Design review: a minibinder against a DUF1937 domain-containing protein

Target, a DUF1937 domain-containing protein from metagenomes: MLYWITYYTKKGLKMKIKFRDGLWYFAHPYTCKDEDGNYILGGEEANFRLCCYRAAQLIERGFVIYAPIAHTHPIHLSYPQFVGQSVHDMWYELDNAFIQSAGFTGIILAPLWETSKGCIAEKEMFEGLGREIRHFDYVLNLAQEKWND

Starting binder: SGGRTPEQAALLQKEVDTQLSKTIRRNGGLKQPVNQRYAKKIKAAVRRDDMPEAFRLADQFQVIVLAKAAARQ

Folding the sequences together gives this model.
């Protein structure tokens, strides 16, 4: 029996989340480029924080998700030996291993996924596996509310 | 789907303006050239009813603003 802990809460989660069937891979851009195509210092940290916030929104909606950036970014920052292009290739290989072995129902594509080589490659892998392709805004019903027929 | 009514278009523009104002305020106000450029582009996209482009630009602007804030820390 799980013990319910009653603490002082700051407008916390007040309702029990009902989780959906299936496991979803949340693909999110990591780097950020300006209007001229130059990488922006701080872009990876910004995208990490956006990814985590959006992942929380998906979880609140009952999606069981794995967000590779939310997993790998803190590990990368915590280990000084992780530098250079070979580390980028290592993270890509790790993400691929998850995709091949974890039995994901499908992929959820974050806003601006079209600008990310990583997201495009991940989408193509899920297509090759015959899995579901979903978009973040449609999953959250944001596109329907924003666009209204 | 059909086109938007004038009332729907006005509401959508108000929502875009509200989000733009919040993002601009977070990034140093209208004195910042990047804020002026994105506001101009996004409002122009809304005016011509290119809403996919307006939202793409708004998402891009948000990431740039957050990136600048992270770089200052």

All structures and binding outcomes here were predicted, and none was measured.

1. Lys41Trp+Ala71Gln was made on the starting binder, the first template. Lys41 in helix 2 had formed a salt bridge with target Glu35, and Ala71 in helix 3 had rested against target Leu41. According to the prediction, this design bound far worse than the template. No reliable pose emerged, possibly because tryptophan could not replace the charge pair. The template stayed.

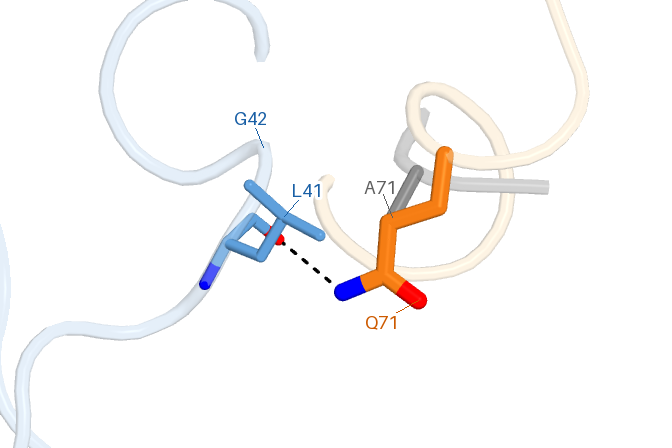
Ala71Gln beside target Leu41 and Gly42, with the old side chain gray, the new one orange and target residues blue. Only one of the repeated predictions is pictured each time, with dashes for its possible hydrogen bonds; only those that persist from model to model count as bonds in the text.

2. Tyr38Arg+Phe55Tyr replaced a helix 2 ring lying against target Glu35 and a helix 3 ring with no lasting target contact. Think of it as a large predicted downgrade, which was discarded. The binder could not be placed with confidence, so the contacts offered no explanation.

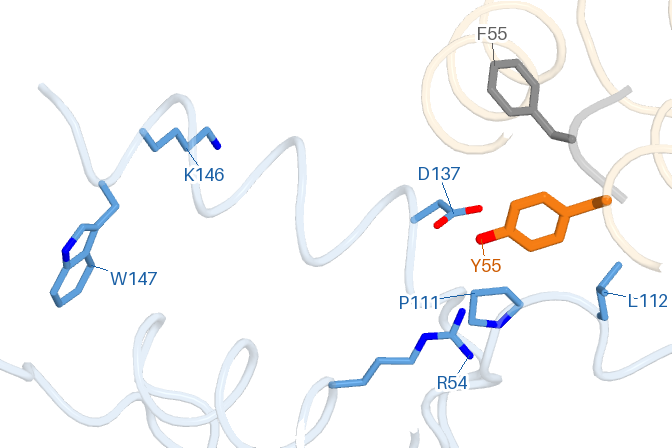
Phe55Tyr near target Leu112, Asp137 and Lys146.

3. In Gln19Arg+Gln60His, Gln19 in helix 1 had lacked a steady partner, while Gln60 in helix 3 had grazed target Lys33 and Leu112. Given these changes, the model expected improved binding, and this design became the template. Arg19 formed a salt bridge with target Asp137, and His60 hydrogen-bonded to the backbone of target Lys33. Binder Arg4 and Leu12 also met target Glu145 and Ala143, respectively. Either new polar link may have helped.

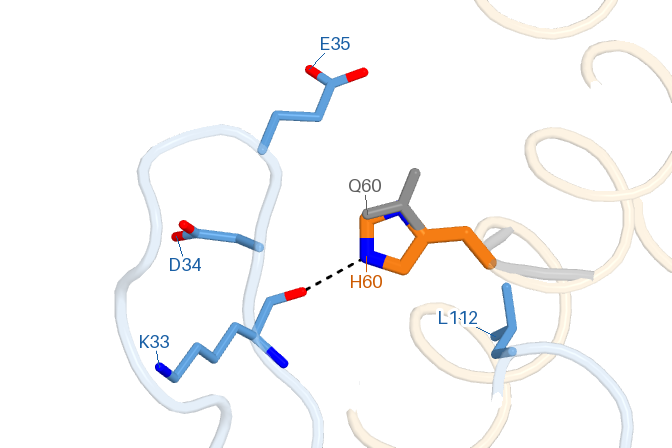
Gln60His near target Lys33, Asp34, Glu35 and Leu112.

4. Arg56Ser+Leu66Phe altered helix 3, where Arg56 had brushed target Leu112 and Leu66 had packed against target Leu50. The prediction had this design binding worse than the template, and it was dropped. Both new residues kept the same partners, leaving the decline unexplained.

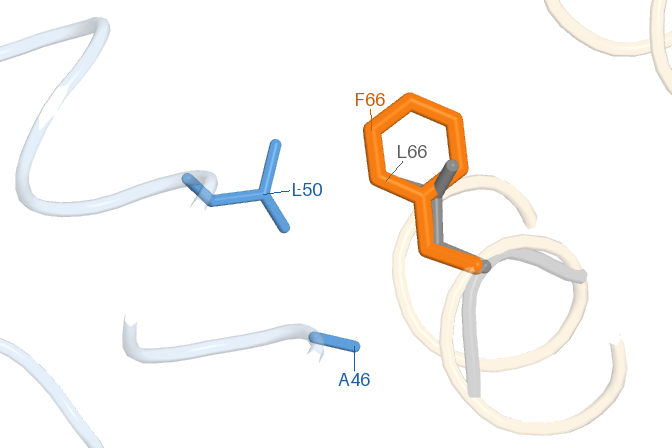
Leu66Phe beside target Ala46 and Leu50.

5. Arg19His+Val63Tyr changed the arginine paired with target Asp137 and a helix 3 valine against target Cys32. Think of this as a steep downgrade in predicted binding; the template stood. No dependable pose was found. Tyrosine may have been too bulky, and mostly neutral histidine would be a poor partner for aspartate.

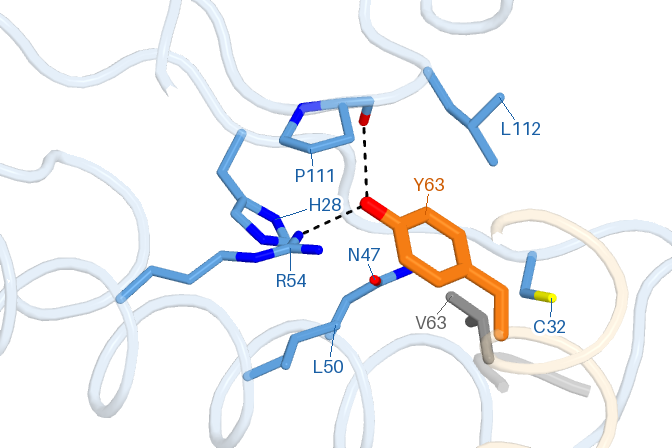
Val63Tyr among target Cys32, Asn47, Leu50 and Leu112.

6. Phe55Gln+His60Gln removed a ring that now lay against target Lys146 and the histidine bonded to target Lys33. The model expected essentially unaltered binding, so the template was retained. Gln55 had no steady partner, Gln60 only skimmed target Leu112, and the binder's Arg19 salt bridge disappeared. New packing of binder Ile64 on target Asp34 and binder Ala67 on target Cys32 may have compensated.

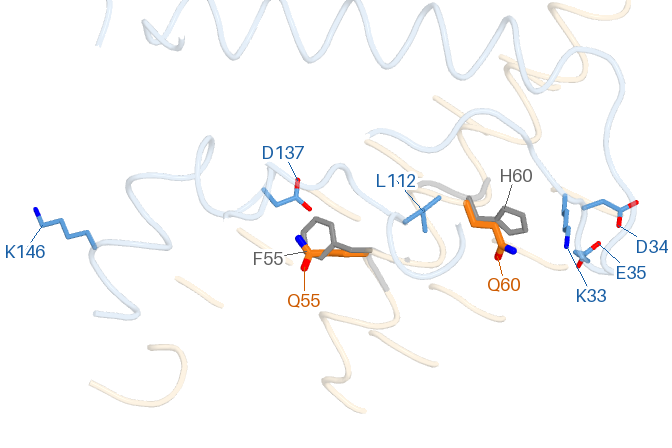
Phe55Gln+His60Gln with target Lys33, Leu112 and Lys146.

7. Gly3His+Ala67Gln changed a loop glycine that had grazed target Glu145 and a helix 3 alanine seated against target Ile40 and Gly42. According to the prediction, the design bound far worse, and it was set aside. It had no trustworthy pose, perhaps because glutamine could not fit where a methyl group had met the target loop.

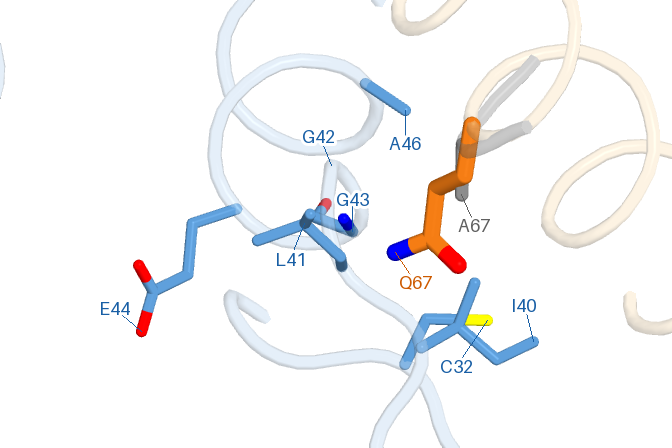
Ala67Gln, laid onto the template's pose, near target Ile40, Gly42 and Gly43.

8. Met51Phe+Ala70Ile lay in helix 3, where Met51 had made no steady contact and Ala70 had touched target Gly42 and Glu45. Think of the pair as a predicted upgrade, which became the new template. Ile70 packed against target Glu45, Ala46 and Arg49, while binder Gln62 and Val63 gained target Leu50 and binder Leu66 gained target Ala46. Phe51 found no partner, so fuller nonpolar coverage of the target helix by Ile70 seemed the likelier cause, though neither change was tested alone.

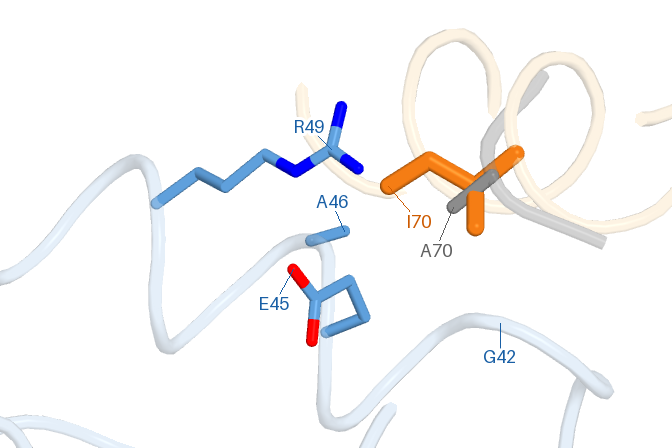
Ala70Ile beside target Gly42, Glu45, Ala46 and Arg49.

9. Gly2Lys+Gln62His replaced a loop glycine without a steady partner and a helix 3 glutamine against target Leu50. Given these changes, the model expected about the same binding, and the template stayed. Lys2 remained unengaged and His62 only brushed target Leu50, while binder Lys68 reached target Ile40. The small loss and gain may have cancelled.

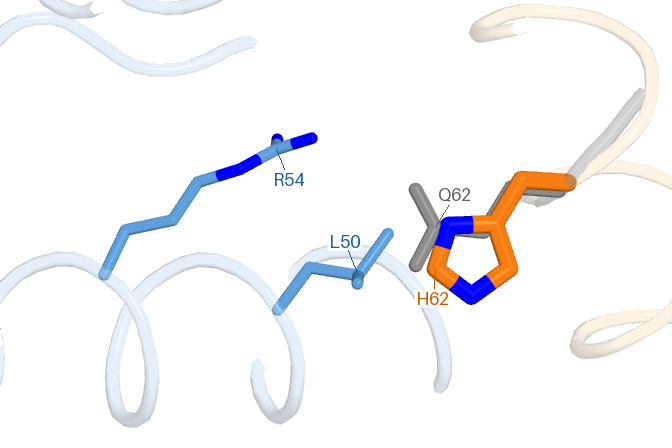
Gln62His near target Leu50 and Arg54.

10. Ala67Glu+Ile70Gln changed the alanine against target Ile40 and Gly42 and the isoleucine against target Glu45, Ala46 and Arg49. The design was predicted to bind far worse than the template and was discarded. No convincing pose remained, plausibly because polar groups are costly to bury in close packing sites.

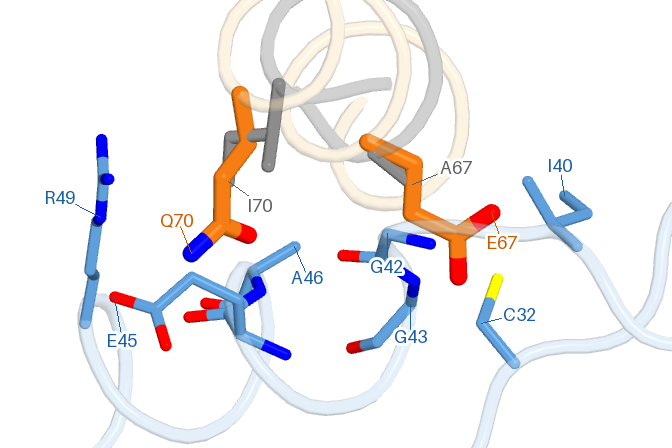
Ala67Glu+Ile70Gln, laid onto the template's pose, near target Ile40, Gly42, Glu45 and Arg49.

11. Arg19Lys+Ala67Ile changed the arginine bridged to target Asp137, near the like charge of target Lys146, and the alanine on target Ile40 and Gly42. Think of it as a modelled downgrade, not carried forward. Lys19 kept the bridge and Ile67 added target Cys32 and Gly43, but binder Leu12 and Glu15 lost their packing. Extra bulk at 67 may have shifted helix 1 away.

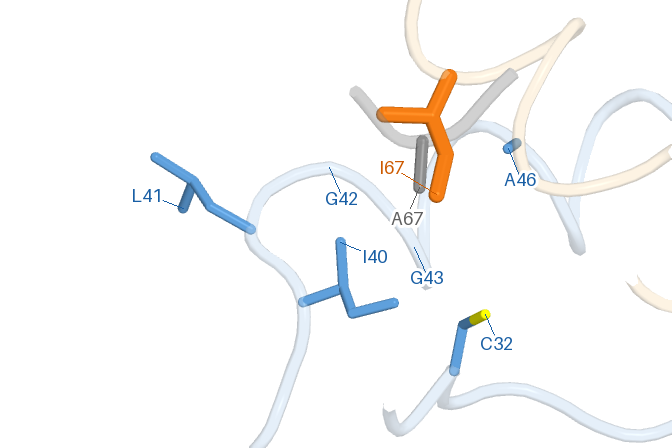
Ala67Ile among target Cys32, Ile40, Gly42 and Gly43.

12. Ala67Asn+Lys68Val altered helix 3 neighbours, the first seated on target Ile40 and Gly42, the second just reaching that Ile40. The model expected greatly diminished binding, and the template held. The pose was uncertain, again suggesting that position 67 had little room for a larger, polar group.

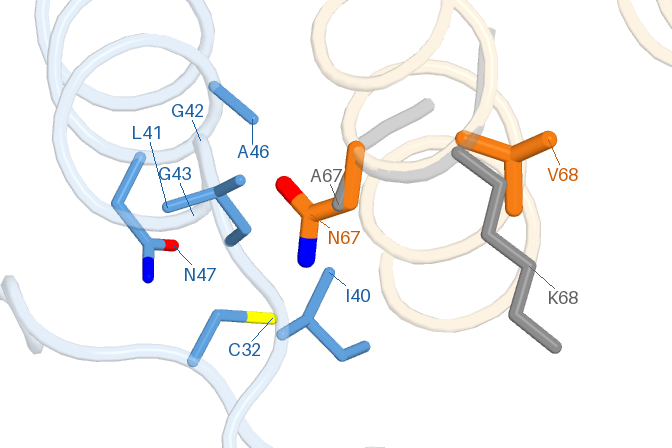
Ala67Asn+Lys68Val near target Ile40, Leu41 and Gly42.

13. Arg19Tyr+Phe55Tyr replaced the partner of target Asp137 and the ring against target Ala143 and Lys146. According to the prediction, this design bound worse, and it was dropped. Tyr19 made no lasting contact, and Tyr55 retained only target Lys146. The lost salt bridge may have mattered, although design 6 had shed it without a net cost; the added hydroxyl at 55 was another candidate.

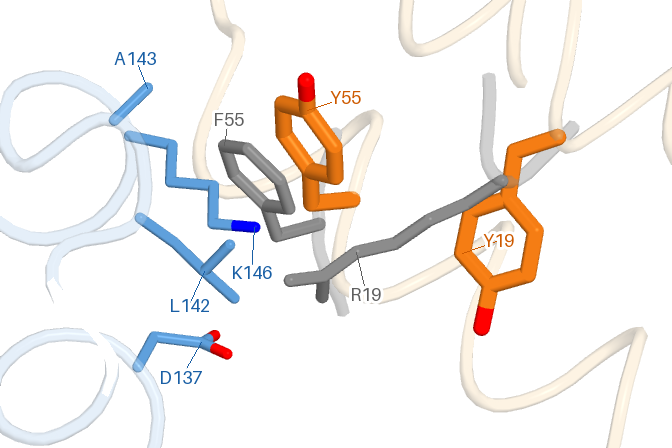
Arg19Tyr+Phe55Tyr with target Asp137, Ala143 and Lys146.

14. Leu66Met+Ala71Met changed the leucine on target Ala46 and Leu50 and the alanine on target Leu41. Think of these as roughly neutral for predicted binding; the template remained. Met66 kept both partners and Met71 added target Gly42, while binder Tyr38, Val63 and Ala67 lost some packing. Flexible methionine apparently fitted both sites without a net benefit.

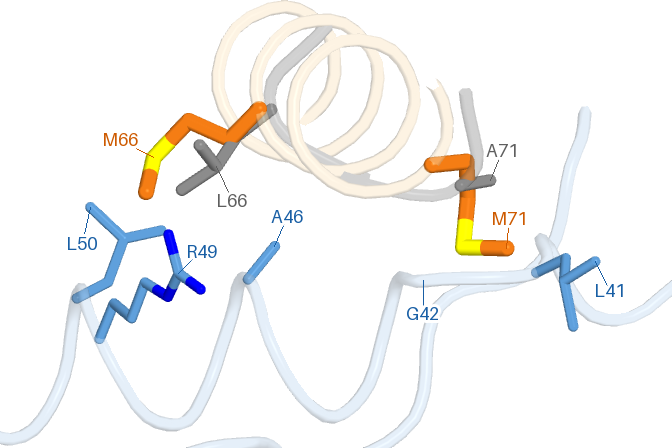
Leu66Met+Ala71Met beside target Leu41, Gly42, Ala46 and Leu50.

15. In His60Lys+Val63Asn, His60 had bonded to the backbone of target Lys33, and Val63 had touched target Cys32 and Leu50. Given this pair, the model expected diminished binding, and it was not kept. Lys60 preserved the backbone bond, while Asn63 met target Cys32 and Leu112 and hydrogen-bonded to target Asn47. Burying an amide may have cost more than that bond returned, and binder Lys41 also lost its bridge to target Glu35.

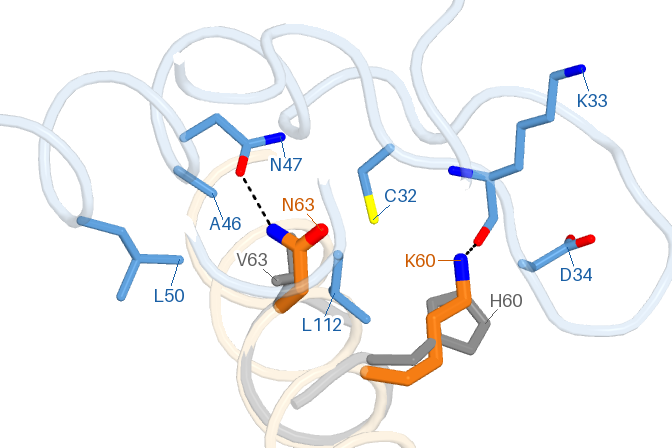
His60Lys+Val63Asn near target Cys32, Lys33, Asn47 and Leu50.

16. Gln8Phe+Ala67Val changed a helix 1 glutamine that had skimmed target Glu145 and the alanine on target Ile40 and Gly42. The prediction placed its binding below that of the template, which stayed. Phe8 packed against target Ala143 and Glu145, and Val67 kept alanine's partners. However, binder Leu12 and Phe55 lost contacts on the patch Phe8 now touched, so either larger residue may have disturbed the fit.

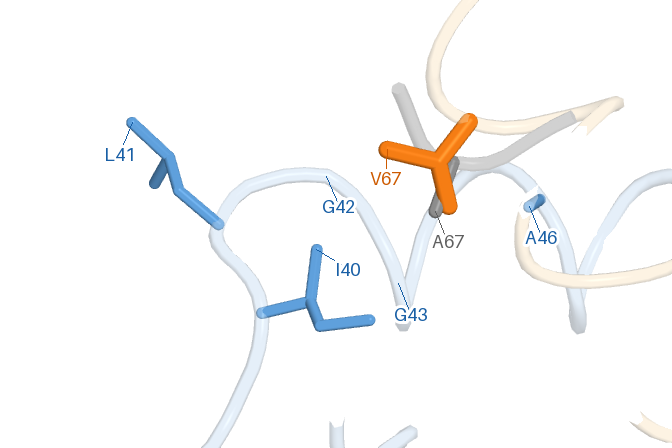
Ala67Val beside target Ile40, Gly42 and Ala46.

17. His60Val+Ala67Leu replaced the histidine bonded to target Lys33 and the alanine against target Ile40 and Gly42. Think of it as a major predicted downgrade, also discarded. Val60 lay against target Asp34, Glu35 and Leu112 without the hydrogen bond. Leu67 held only target Ile40, and binder Ala71 left target Leu41. Leucine may have propped the helix off the loop, while valine probably suited its acidic neighbours poorly.

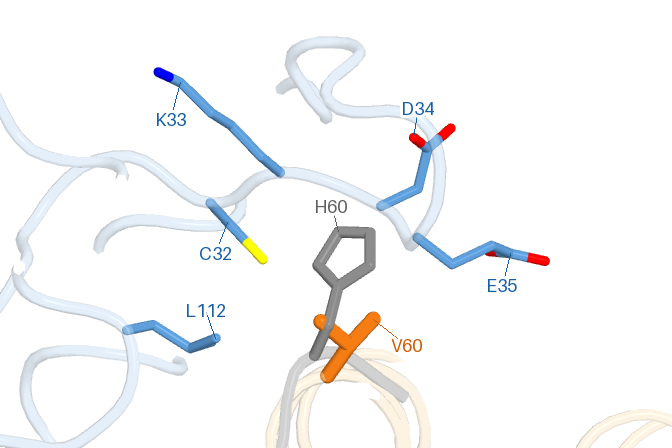
His60Val near target Lys33, Asp34, Glu35 and Leu112.

18. Asp59Phe+Ala67His changed that same alanine and a helix 3 aspartate, which had packed against target Pro111 and Leu112 and bridged to target Lys146, close to the like charge of target Asp137. The model expected sharply diminished binding, so the template stood. No reliable pose was obtained; crowding at 67 or the missing charge pair could have been responsible.

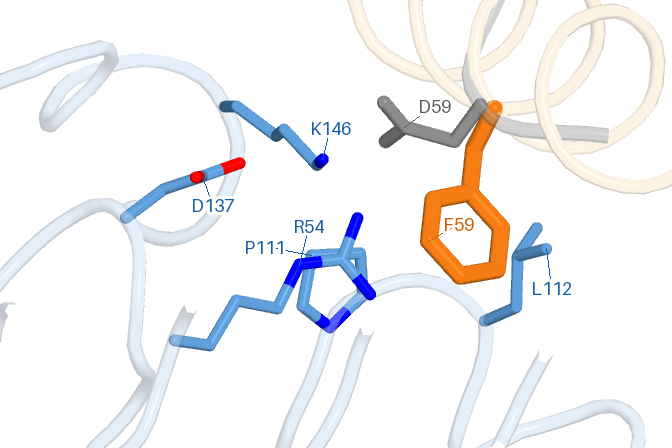
Asp59Phe, laid onto the template's pose, near target Pro111, Leu112, Asp137 and Lys146.

19. Glu15Asp+Arg56Glu changed a helix 1 glutamate against target Leu142 and the arginine brushing target Leu112. According to the prediction, the design bound worse than the template, and it was dropped. Asp15 had no steady contact, probably being too short, and Glu56 only grazed target Leu112 and Thr115. The charge reversal may also have contributed.

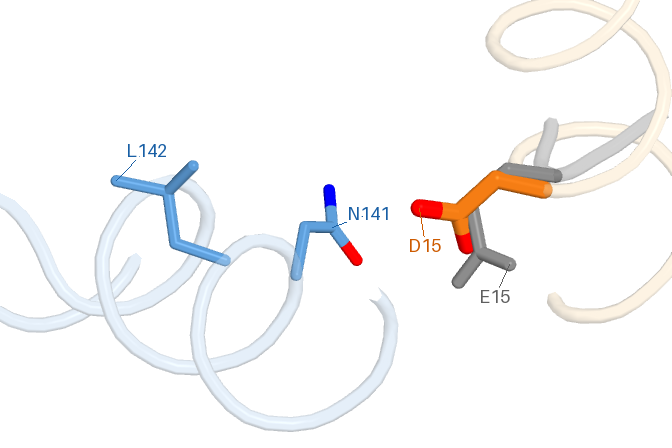
Glu15Asp beside target Asn141 and Leu142.

The best overall was design 8, carrying Gln19Arg+Met51Phe+Gln60His+Ala70Ile. It was predicted to bind far better than the starting binder, with a confidently modelled interface.

Final binder: SGGRTPEQAALLQKEVDTRLSKTIRRNGGLKQPVNQRYAKKIKAAVRRDDFPEAFRLADHFQVIVLAKAIARQ

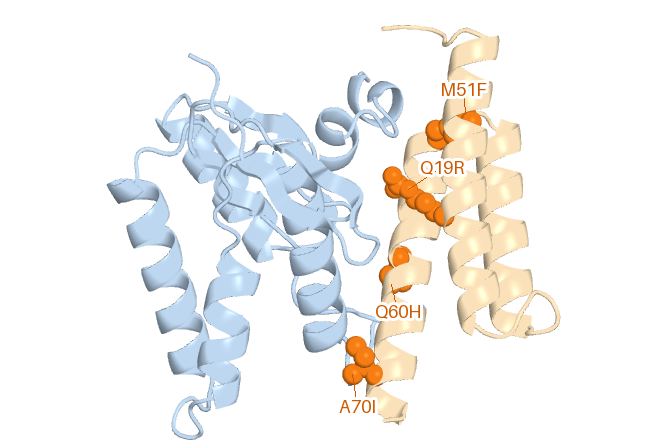
The whole final complex, with the target pale blue, the binder pale orange and side chains that differ from the start as orange spheres.

The predictions favored a closely fitting nonpolar face on binder helix 3: Val63 and Leu66 against target Leu50, Ile64 and Ala67 against target Ile40, and Ile70 across target Glu45, Ala46 and Arg49. Keeping position 67 small was the most consistent preference. Every design that enlarged it fared worse, although each carried a second change. Methionines at binder positions 66 and 71 were tolerated together.

Around that face, the predictions favored complementary polar groups: binder Arg37 and Lys41 at target Glu35, and binder Asp59 at target Lys146. Binder Arg19 at target Asp137 and binder His60 at the target Lys33 backbone helped as a pair, though neither link appeared indispensable. Designs fared worse when they included polar residues at binder positions 63 or 70, aromatic rings at 41, 59, 63 or 66, tyrosine at 55, or a replacement for Arg56. Because all changes came in pairs, these are cautions rather than isolated effects.